Nanobody changes against a bacterial tartrate dehydratase beta subunit

The target is a bacterial protein annotated as tartrate dehydratase beta subunit/fumarate hydratase class I, possibly a single domain of it. The binder is a 112-residue nanobody, numbered sequentially rather than by an antibody scheme. Every structure and outcome here is computed, and nothing is measured.

Target sequence: MTEQRRLSLPLNRDELKTLAMGDACLLTGTMYMLRDAGHIRLLAELHEQGSLPYGLDGQAIFYAGPTPPSAGRPFGAVGPTTASRMDFAAPELYHAGIAATLGKGVRSDEVRQACIDTGSVYFVTTGGAAALLAKCVTSGEVVAYDDLGTEALRRIEVVDFPAFVGIDTAGACIYD

Starting design: EVQLVESGGGLVQAGGSLRLSCVASGITIEDDAMAWYRQPPGNERDWVATIMDDITVYADSVKGRFTVSRDNAKNTLYLQMNSLEPEDTATYYCWDYYKRIWGQGTLVTVSS

A model of the two together, with the target as the first chain:
């Protein structure tokens, strides 16, 4: 039986090259949450210092803003937002060292090319599973941009977080 | 009781068509990533197709012949199988990736 691939975060480039578009994955480890306004701040810092801040090199960014804690969990719901809204930033962030992004929806050709150029991936998950995804998150903390509220940069720990390969390192895309 | 129940299997000649259904009860599958798998006689289950939101992905062996879809109002997943070949003979199962629930299976036999 073909099973979901269990992947440890942070991902390494050799492991990413073994992923194919459409692969179902379960992610465990550390990743980051960041949304629209947070990406504007992150790009400004990247331009200012020439490298990714906050330990983001080699890390994954989940395009989400969480809801308040519920039922003893760090977040009540954690669903992806439309990934194309971050396409203004994603190619540069990939080239600076981001290994993966997670969201929903189609990406630009520039994002696809960045995945090829850097050996990186784009994962998709469904927005309707937000409460189930929140159950996969075991902890979370704001690491930057606290004034942005739900759009702050957060480091989160996840266990068996479901995701599917939307764009693989060869540029094959689930939306084609 | 939570379950996925497949139906629509049967005996069909090569070149024929079948439509499989997977009806969910006790859960709602509208927001879930769902899949069809198949288990040929004496073999392990092989992935056939995945649907999540409006995205469909197919195994190379079925691409162009099979179409996965769903009807959220009926809480049902479908697999339309066209141009069937003897190699498509298998028990077909639906799978919910998020709730990790298998259906009970429906047998498809394709005769030459």
């Amino acid at each position: 039986m073909t099973e979901q691939r269990r992947l440890s975060l942070p991902l390494n480039r050799d492991e990413l090259k073994t992923l194919a578009m459409g692969d179902a994955c379960l992610l465990t480890g550390t990743m980051y949450m960041l949304r629209d306004a947070g990406h504007i701040r992150l790009l400004a810092e990247l331009h200012e210092q020439g490298s990714l801040p906050y330990g983001l090199d080699g890390q994954a960014i989940f395009y989400a803003g969480p809801t308040p804690p519920s039922a003893g969990r760090p977040f009540g719901a954690v669903g992806p937002t439309t990934a194309s809204r971050m396409d203004f930033a994603a190619p540069e962030l990939y080239h600076a060292g981001i290994a993966a992004t997670l969201g929903k929806g189609v990406r630009s050709d520039e994002v696809r090319q960045a995945c090829i150029d850097t050996g990186s991936v784009y994962f998709v998950t469904t927005g309707g599973a937000a409460a189930l995804l929140a159950k996969c998150v075991t902890s979370g903390e704001v690491v930057a941009y606290d004034d942005l509220g739900t759009e702050a940069l957060r480091r989160i720990e996840v266990v068996d977080f479901p995701a599917f390969v939307g764009i693989d390192t060869a540029g094959a895309c689930i939306y084609d | 009781e939570v379950q996925l129940v497949e139906s629509g299997g049967g005996l069909v000649q090569a070149g024929g068509s079948l439509r499989l259904s997977c009806v969910a009860s006790g859960i709602t599958i509208e927001d879930d990533a769902m899949a069809w798998y198949r288990q040929p006689p004496g073999n392990e289950r092989d992935w056939v197709a995945t649907i999540m939101d409006d995205i469909t992905v197919y195994a190379d062996s079925v691409k162009g012949r099979f179409t996965v879809s769903r009807d959220n109002a009926k809480n049902t997943l479908y697999l339309q199988m066209n141009s069937l070949e003897p190699e498509d003979t298998a028990t077909y199962y639906c799978w919910d990736y998020y709730k990790r629930i298998w259906g009970q299976g429906t047998l498809v036999t394709v005769s030459s």

The starting design uses all three binding loops. In CDR1, D31 meets target T126 and G128, and A33 rests on target F164. In CDR2, M52 and D53 lie against target T126, while I55 and V57 reach target I174. In CDR3, Y97 and Y98 both touch target F164, and R100 lies on target L26. Framework residue Y37 hydrogen bonds to the backbone of target T2.

Trial 1 changes the binder with D53A and Y97F. D53 touches target T126, and Y97 covers target Q4, A24 and F164. The variant ranks far lower than the start and cannot be placed reliably. Both changes remove polar groups, and either loss could matter.

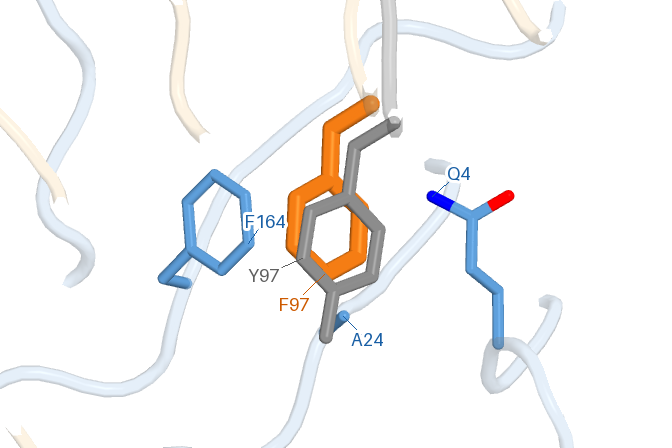
Y97F beside target Q4, A24 and F164, with the old side chain gray, the new one orange and target residues blue. Here and below, any dashes link polar atoms that lie close in one sampled model; only those that persist from model to model count as bonds in the text.

Trial 2 pairs D31E with Y97L. D31 hydrogen bonds through its backbone to target T126, and Y97 lies across target Q4, A24 and F164. The pair ranks far lower. No dependable pose emerges to separate the effects of a longer acid and a missing ring.

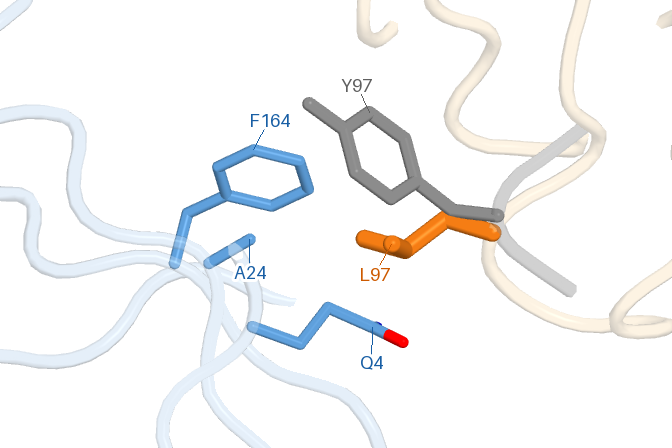
Y97L with target Q4, A24 and F164.

Trial 3 combines D31N, beside target T126 and G128, with Y98L. Y98 hydrogen bonds to target T125 and T126 and touches target A129, L132, P162 and F164. This design ranks far lower, its placement uncertain. Leucine may cover that patch poorly, though the lost charge could also contribute.

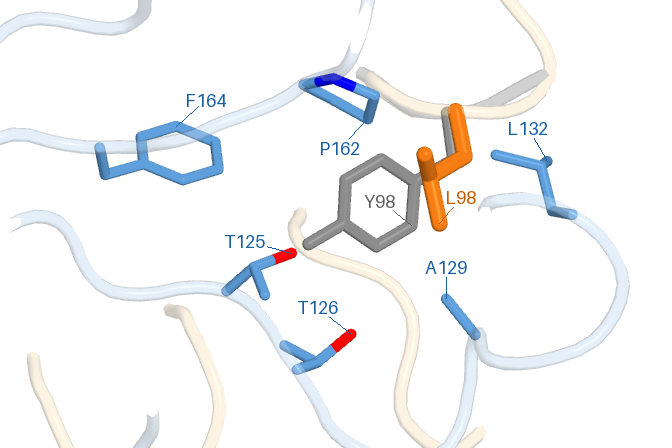
Y98L laid onto the earlier design's pose, with target T125, T126, A129, L132, P162 and F164.

Trial 4 makes D53G alone, at a contact with target T126. It ranks far lower, and the model finds no convincing arrangement. Glycine probably both removes the contact and loosens CDR2.

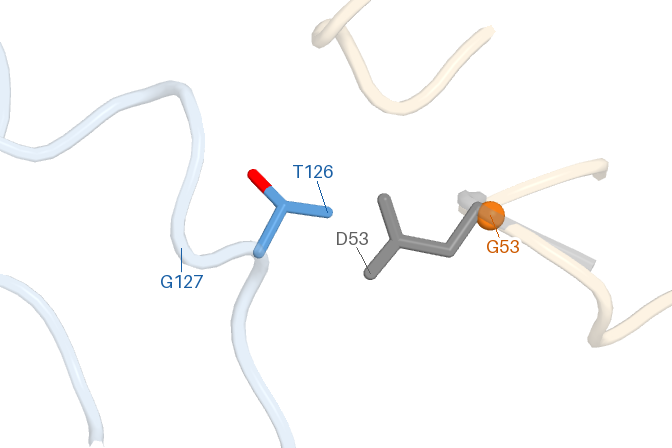
D53G laid onto the earlier design's pose, with target T126 and G127.

Trial 5 applies Y97A and Y98V to the tyrosines that share target F164. The result ranks far lower, with no trustworthy pose. Two small side chains likely cannot replace so much aromatic surface.

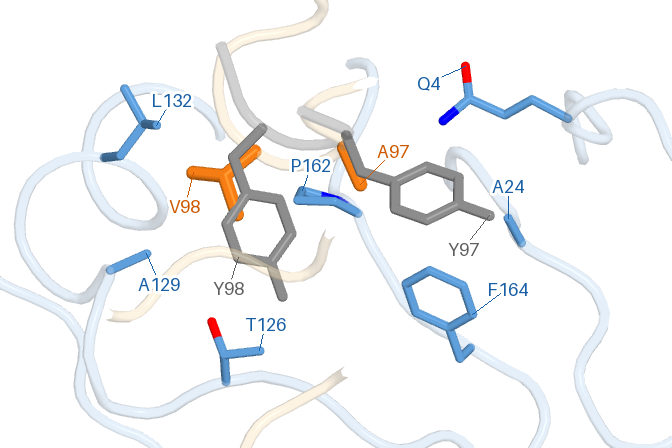
Y98V and Y97A with target Q4, A24, T126, L132 and F164.

Trial 6 introduces M52I and K99H. M52 touches target V124, T126 and F164, while K99 has no consistent partner. The design ranks higher and becomes the running best. I52 keeps only the F164 contact, and H99 grazes target L132. A stiffer hydrophobic side chain or the removal of a charge may help, but the contacts do not settle which.

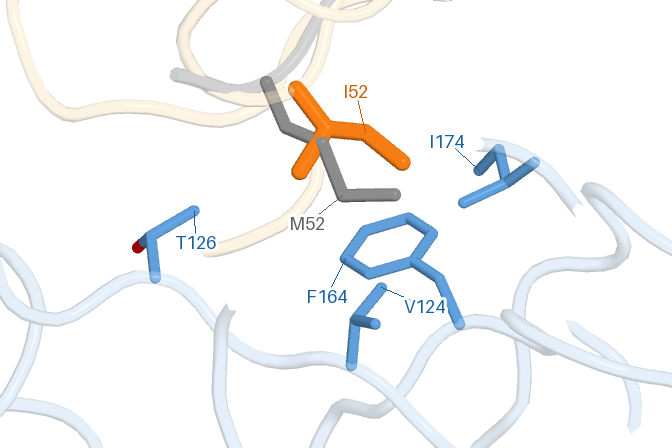
M52I with target V124, T126, F164 and I174.

Trial 7 makes Y97E, replacing the ring that starts out on target Q4, A24 and F164. It ranks far lower than the running best and has no reliable placement. A carboxylate is probably a poor match for this largely nonpolar spot.

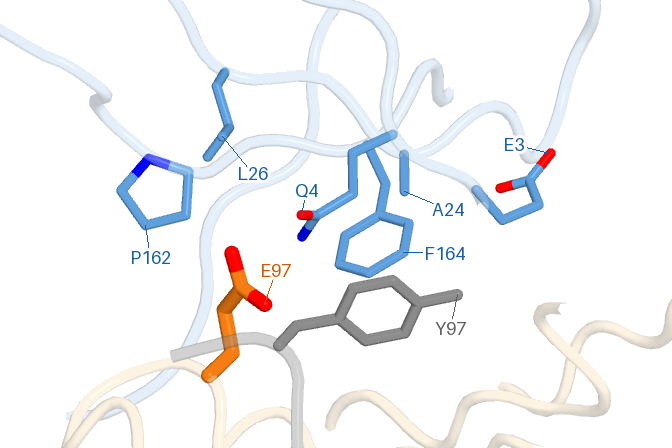
Y97E with target E3, Q4, A24 and F164.

Trial 8 combines D53E and Y98G. Both old residues touch target T126, and Y98 also covers the patch around target L132 and P162. The variant ranks lower. The binder shifts, with E53 hydrogen bonding to target Y175 and the G105 backbone, and G98 only brushing target T126 and L132. The new bonds may partly offset the lost ring.

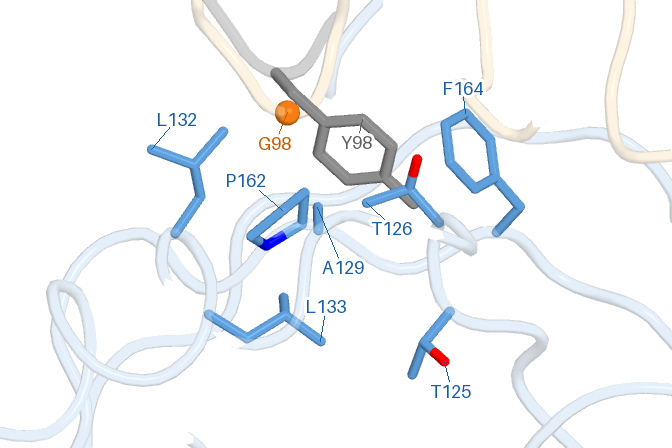
Y98G with target T126, A129, L132, P162 and F164.

Trial 9 makes T50K, where the threonine has no lasting target contact. The design ranks far higher, and K50 joins I52 and H99 in the running best. Lysine hydrogen bonds to the backbone of target G22, its length apparently bringing a donor to a carbonyl that threonine cannot reach.

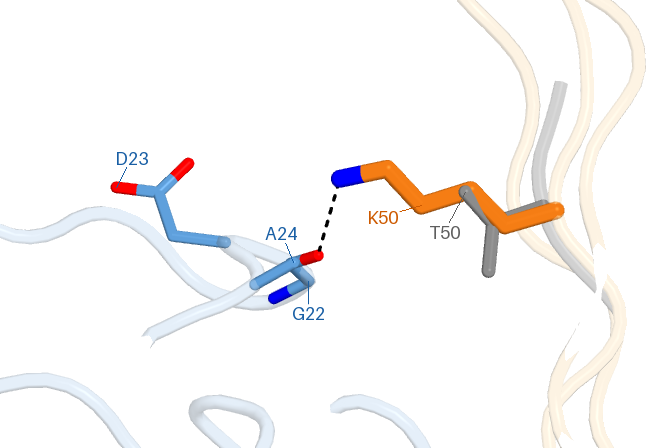
T50K with target G22, D23 and A24.

Trial 10 tests I52G at a contact with target F164. It ranks far lower. G52 hardly reaches that ring, and binder D31 and Y98 each lose a hydrogen bond to target T126, although binder D54 gains one to target Y175. Bulk at position 52 seems to help seat the neighboring loops.

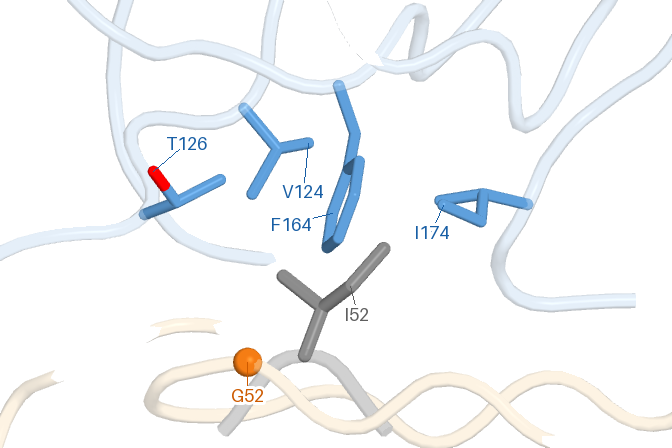
I52G with target V124, T126, F164 and I174.

Trial 11 pairs I52Y with R100W. I52 rests on target F164, and R100 forms a salt bridge with target D160 near the like-charged target R6. The pair ranks far lower, and its pose is unresolved. Crowding by the large rings and loss of the salt bridge are both plausible causes.

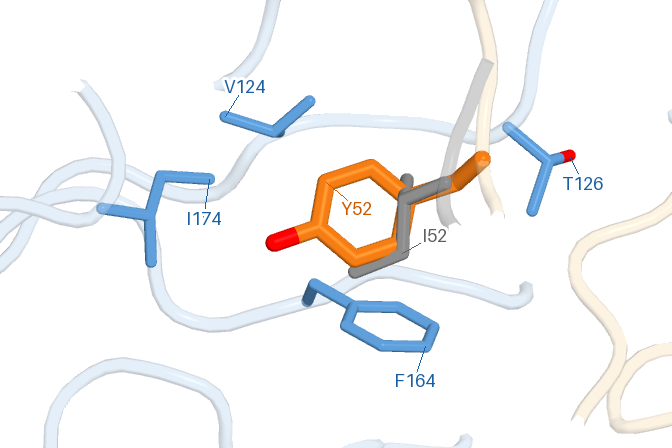
I52Y with target V124, T126, F164 and I174.

Trial 12 combines D32H and I52G. D32 skims target T126, and I52 meets target F164. This variant ranks far lower. H32 lightly touches target A129 and L132, G52 makes only faint contacts, and binder Y98 loses its packing and backbone bond at target T126. The resemblance to trial 10 suggests that glycine is enough to explain the drop.

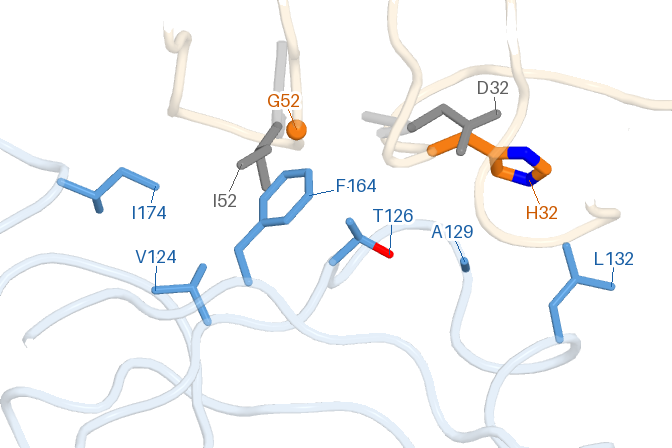
I52G and D32H with target T126, A129, L132 and F164.

Trial 13 makes D32T and Y98F. D32 grazes target T126, while Y98 hydrogen bonds to it and touches target A129, L132 and P162. The design ranks higher, so both changes carry forward. T32 remains peripheral, and F98 gives up the hydrogen bonds but adds target L133. Binder D53 now bonds to target T126 and the G127 backbone, while binder D31 loses its T126 bond. Phenylalanine may suit this hydrophobic patch, though its effect cannot be separated from that of removing the D32 charge.

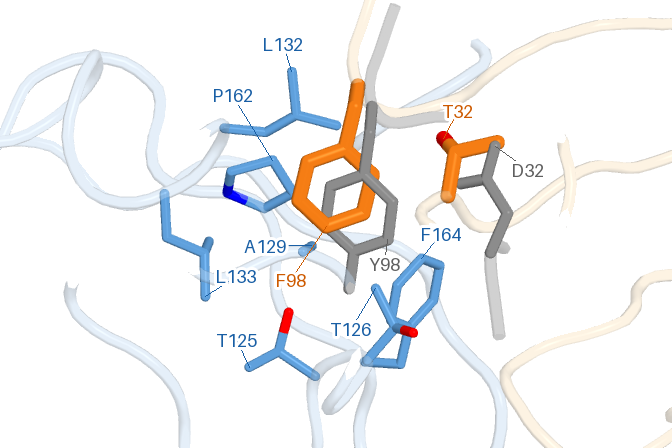
Y98F and D32T with target T126, A129, L132, L133 and P162.

Trial 14 introduces K50E and R100K. K50 bonds to the target G22 backbone, and R100 lies along target Q4 and L26 while pairing with target D160. The result ranks far lower. Both new side chains make only glancing contacts. Glutamate cannot donate a hydrogen bond to a carbonyl and K100 forms no salt bridge, so either change may be responsible.

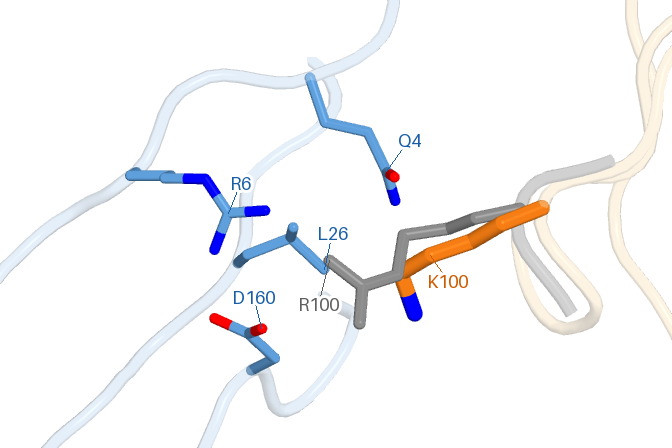
R100K with target Q4, R6, L26 and D160.

Trial 15 pairs E30Q with K50Y. E30 just reaches target T126, and K50 bonds to target G22. The variant ranks lower. Q30 has no stable contact, while Y50 keeps the G22 bond and adds target F164. Binder D53 loses its packing on target T126 and its bond to target G127, perhaps because the new ring nudges CDR2, though E30Q may contribute.

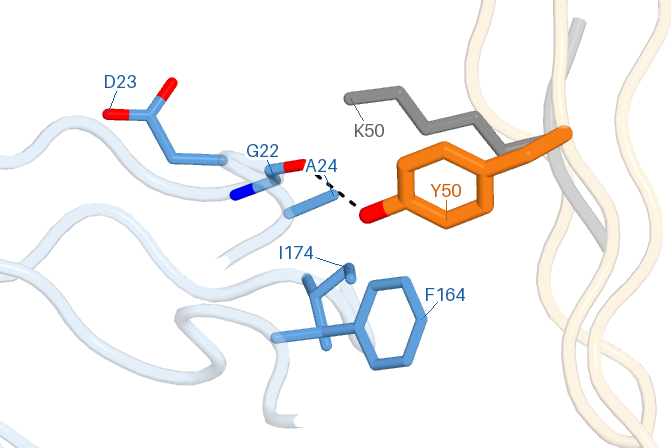
K50Y with target G22, D23, A24 and F164.

Trial 16 makes Y97L alone, where the ring covers target Q4, A24 and F164. It ranks far lower. Leucine keeps the A24 and F164 contacts and the bond from its own backbone to target Q4, but no longer lies against Q4. The site appears to favor tyrosine's longer, flatter shape.

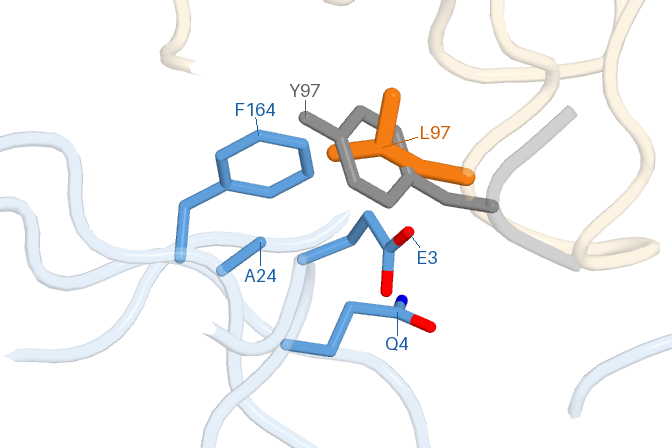
Y97L with target E3, Q4, A24 and F164.

Trial 17 applies A33S and I52T to two residues touching target F164. The design ranks lower. Both contacts persist, so they do not explain the result, but hydroxyl groups may be costly to bury against a phenyl ring.

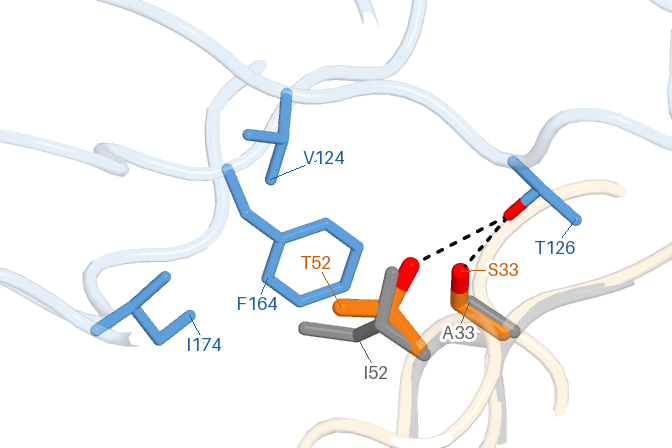
I52T and A33S with target V124, T126, F164 and I174.

Trial 18 combines T32S and R100G. T32 brushes target T126, and R100 spans target Q4, L26 and D160. The pair ranks lower. S32 keeps its light touch, G100 loses the packing and salt bridge, and binder D53 loses its bonds to target T126 and G127. The missing arginine is the likelier cause, though it is not tested alone.

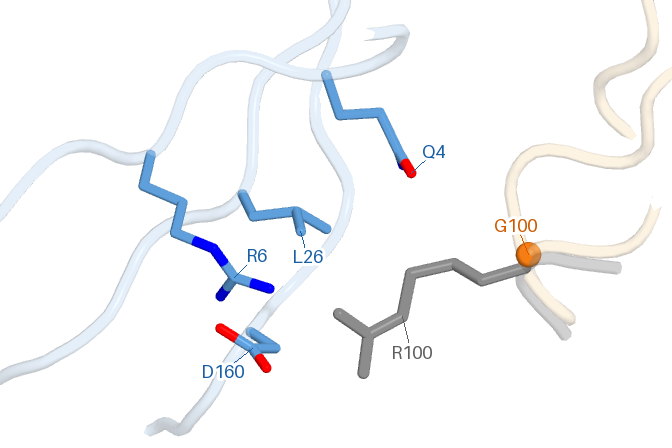
R100G with target Q4, R6, L26 and D160.

The best design overall comes from trial 13 and carries D32T, T50K, M52I, Y98F and K99H. It ranks far higher than the start, and its interface is predicted with confidence.

Final design: EVQLVESGGGLVQAGGSLRLSCVASGITIEDTAMAWYRQPPGNERDWVAKIIDDITVYADSVKGRFTVSRDNAKNTLYLQMNSLEPEDTATYYCWDYFHRIWGQGTLVTVSS

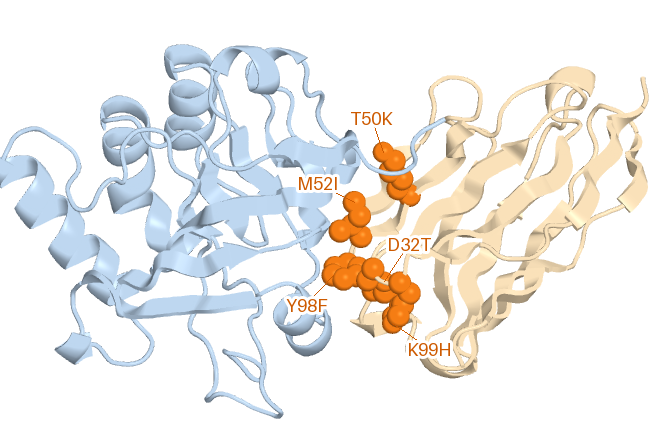
The final complex, with the target pale blue, the binder pale orange and side chains that differ from the start as orange spheres.

The predictions favor a binder that surrounds target F164 with a small nonpolar residue at 33, a medium hydrophobic one at 52 and tyrosine at 97. They also favor an aromatic ring at binder position 98, with no hydroxyl required, against target A129, L132, L133 and P162. Binder I55 and V57 extend the nonpolar contact to target I174, though neither is varied.

Around that core, the predictions favor lysine at 50 for the target G22 backbone, aspartate at 53 for target T126 and G127, and arginine at 100 for target D160. Single changes argue against glycine at 52 or 53 and against leucine or glutamate at 97. Paired changes suggest, less firmly, avoiding an acid or tyrosine at 50, a polar or bulky residue at 52, a nonaromatic residue at 98 and any loss of the arginine at 100.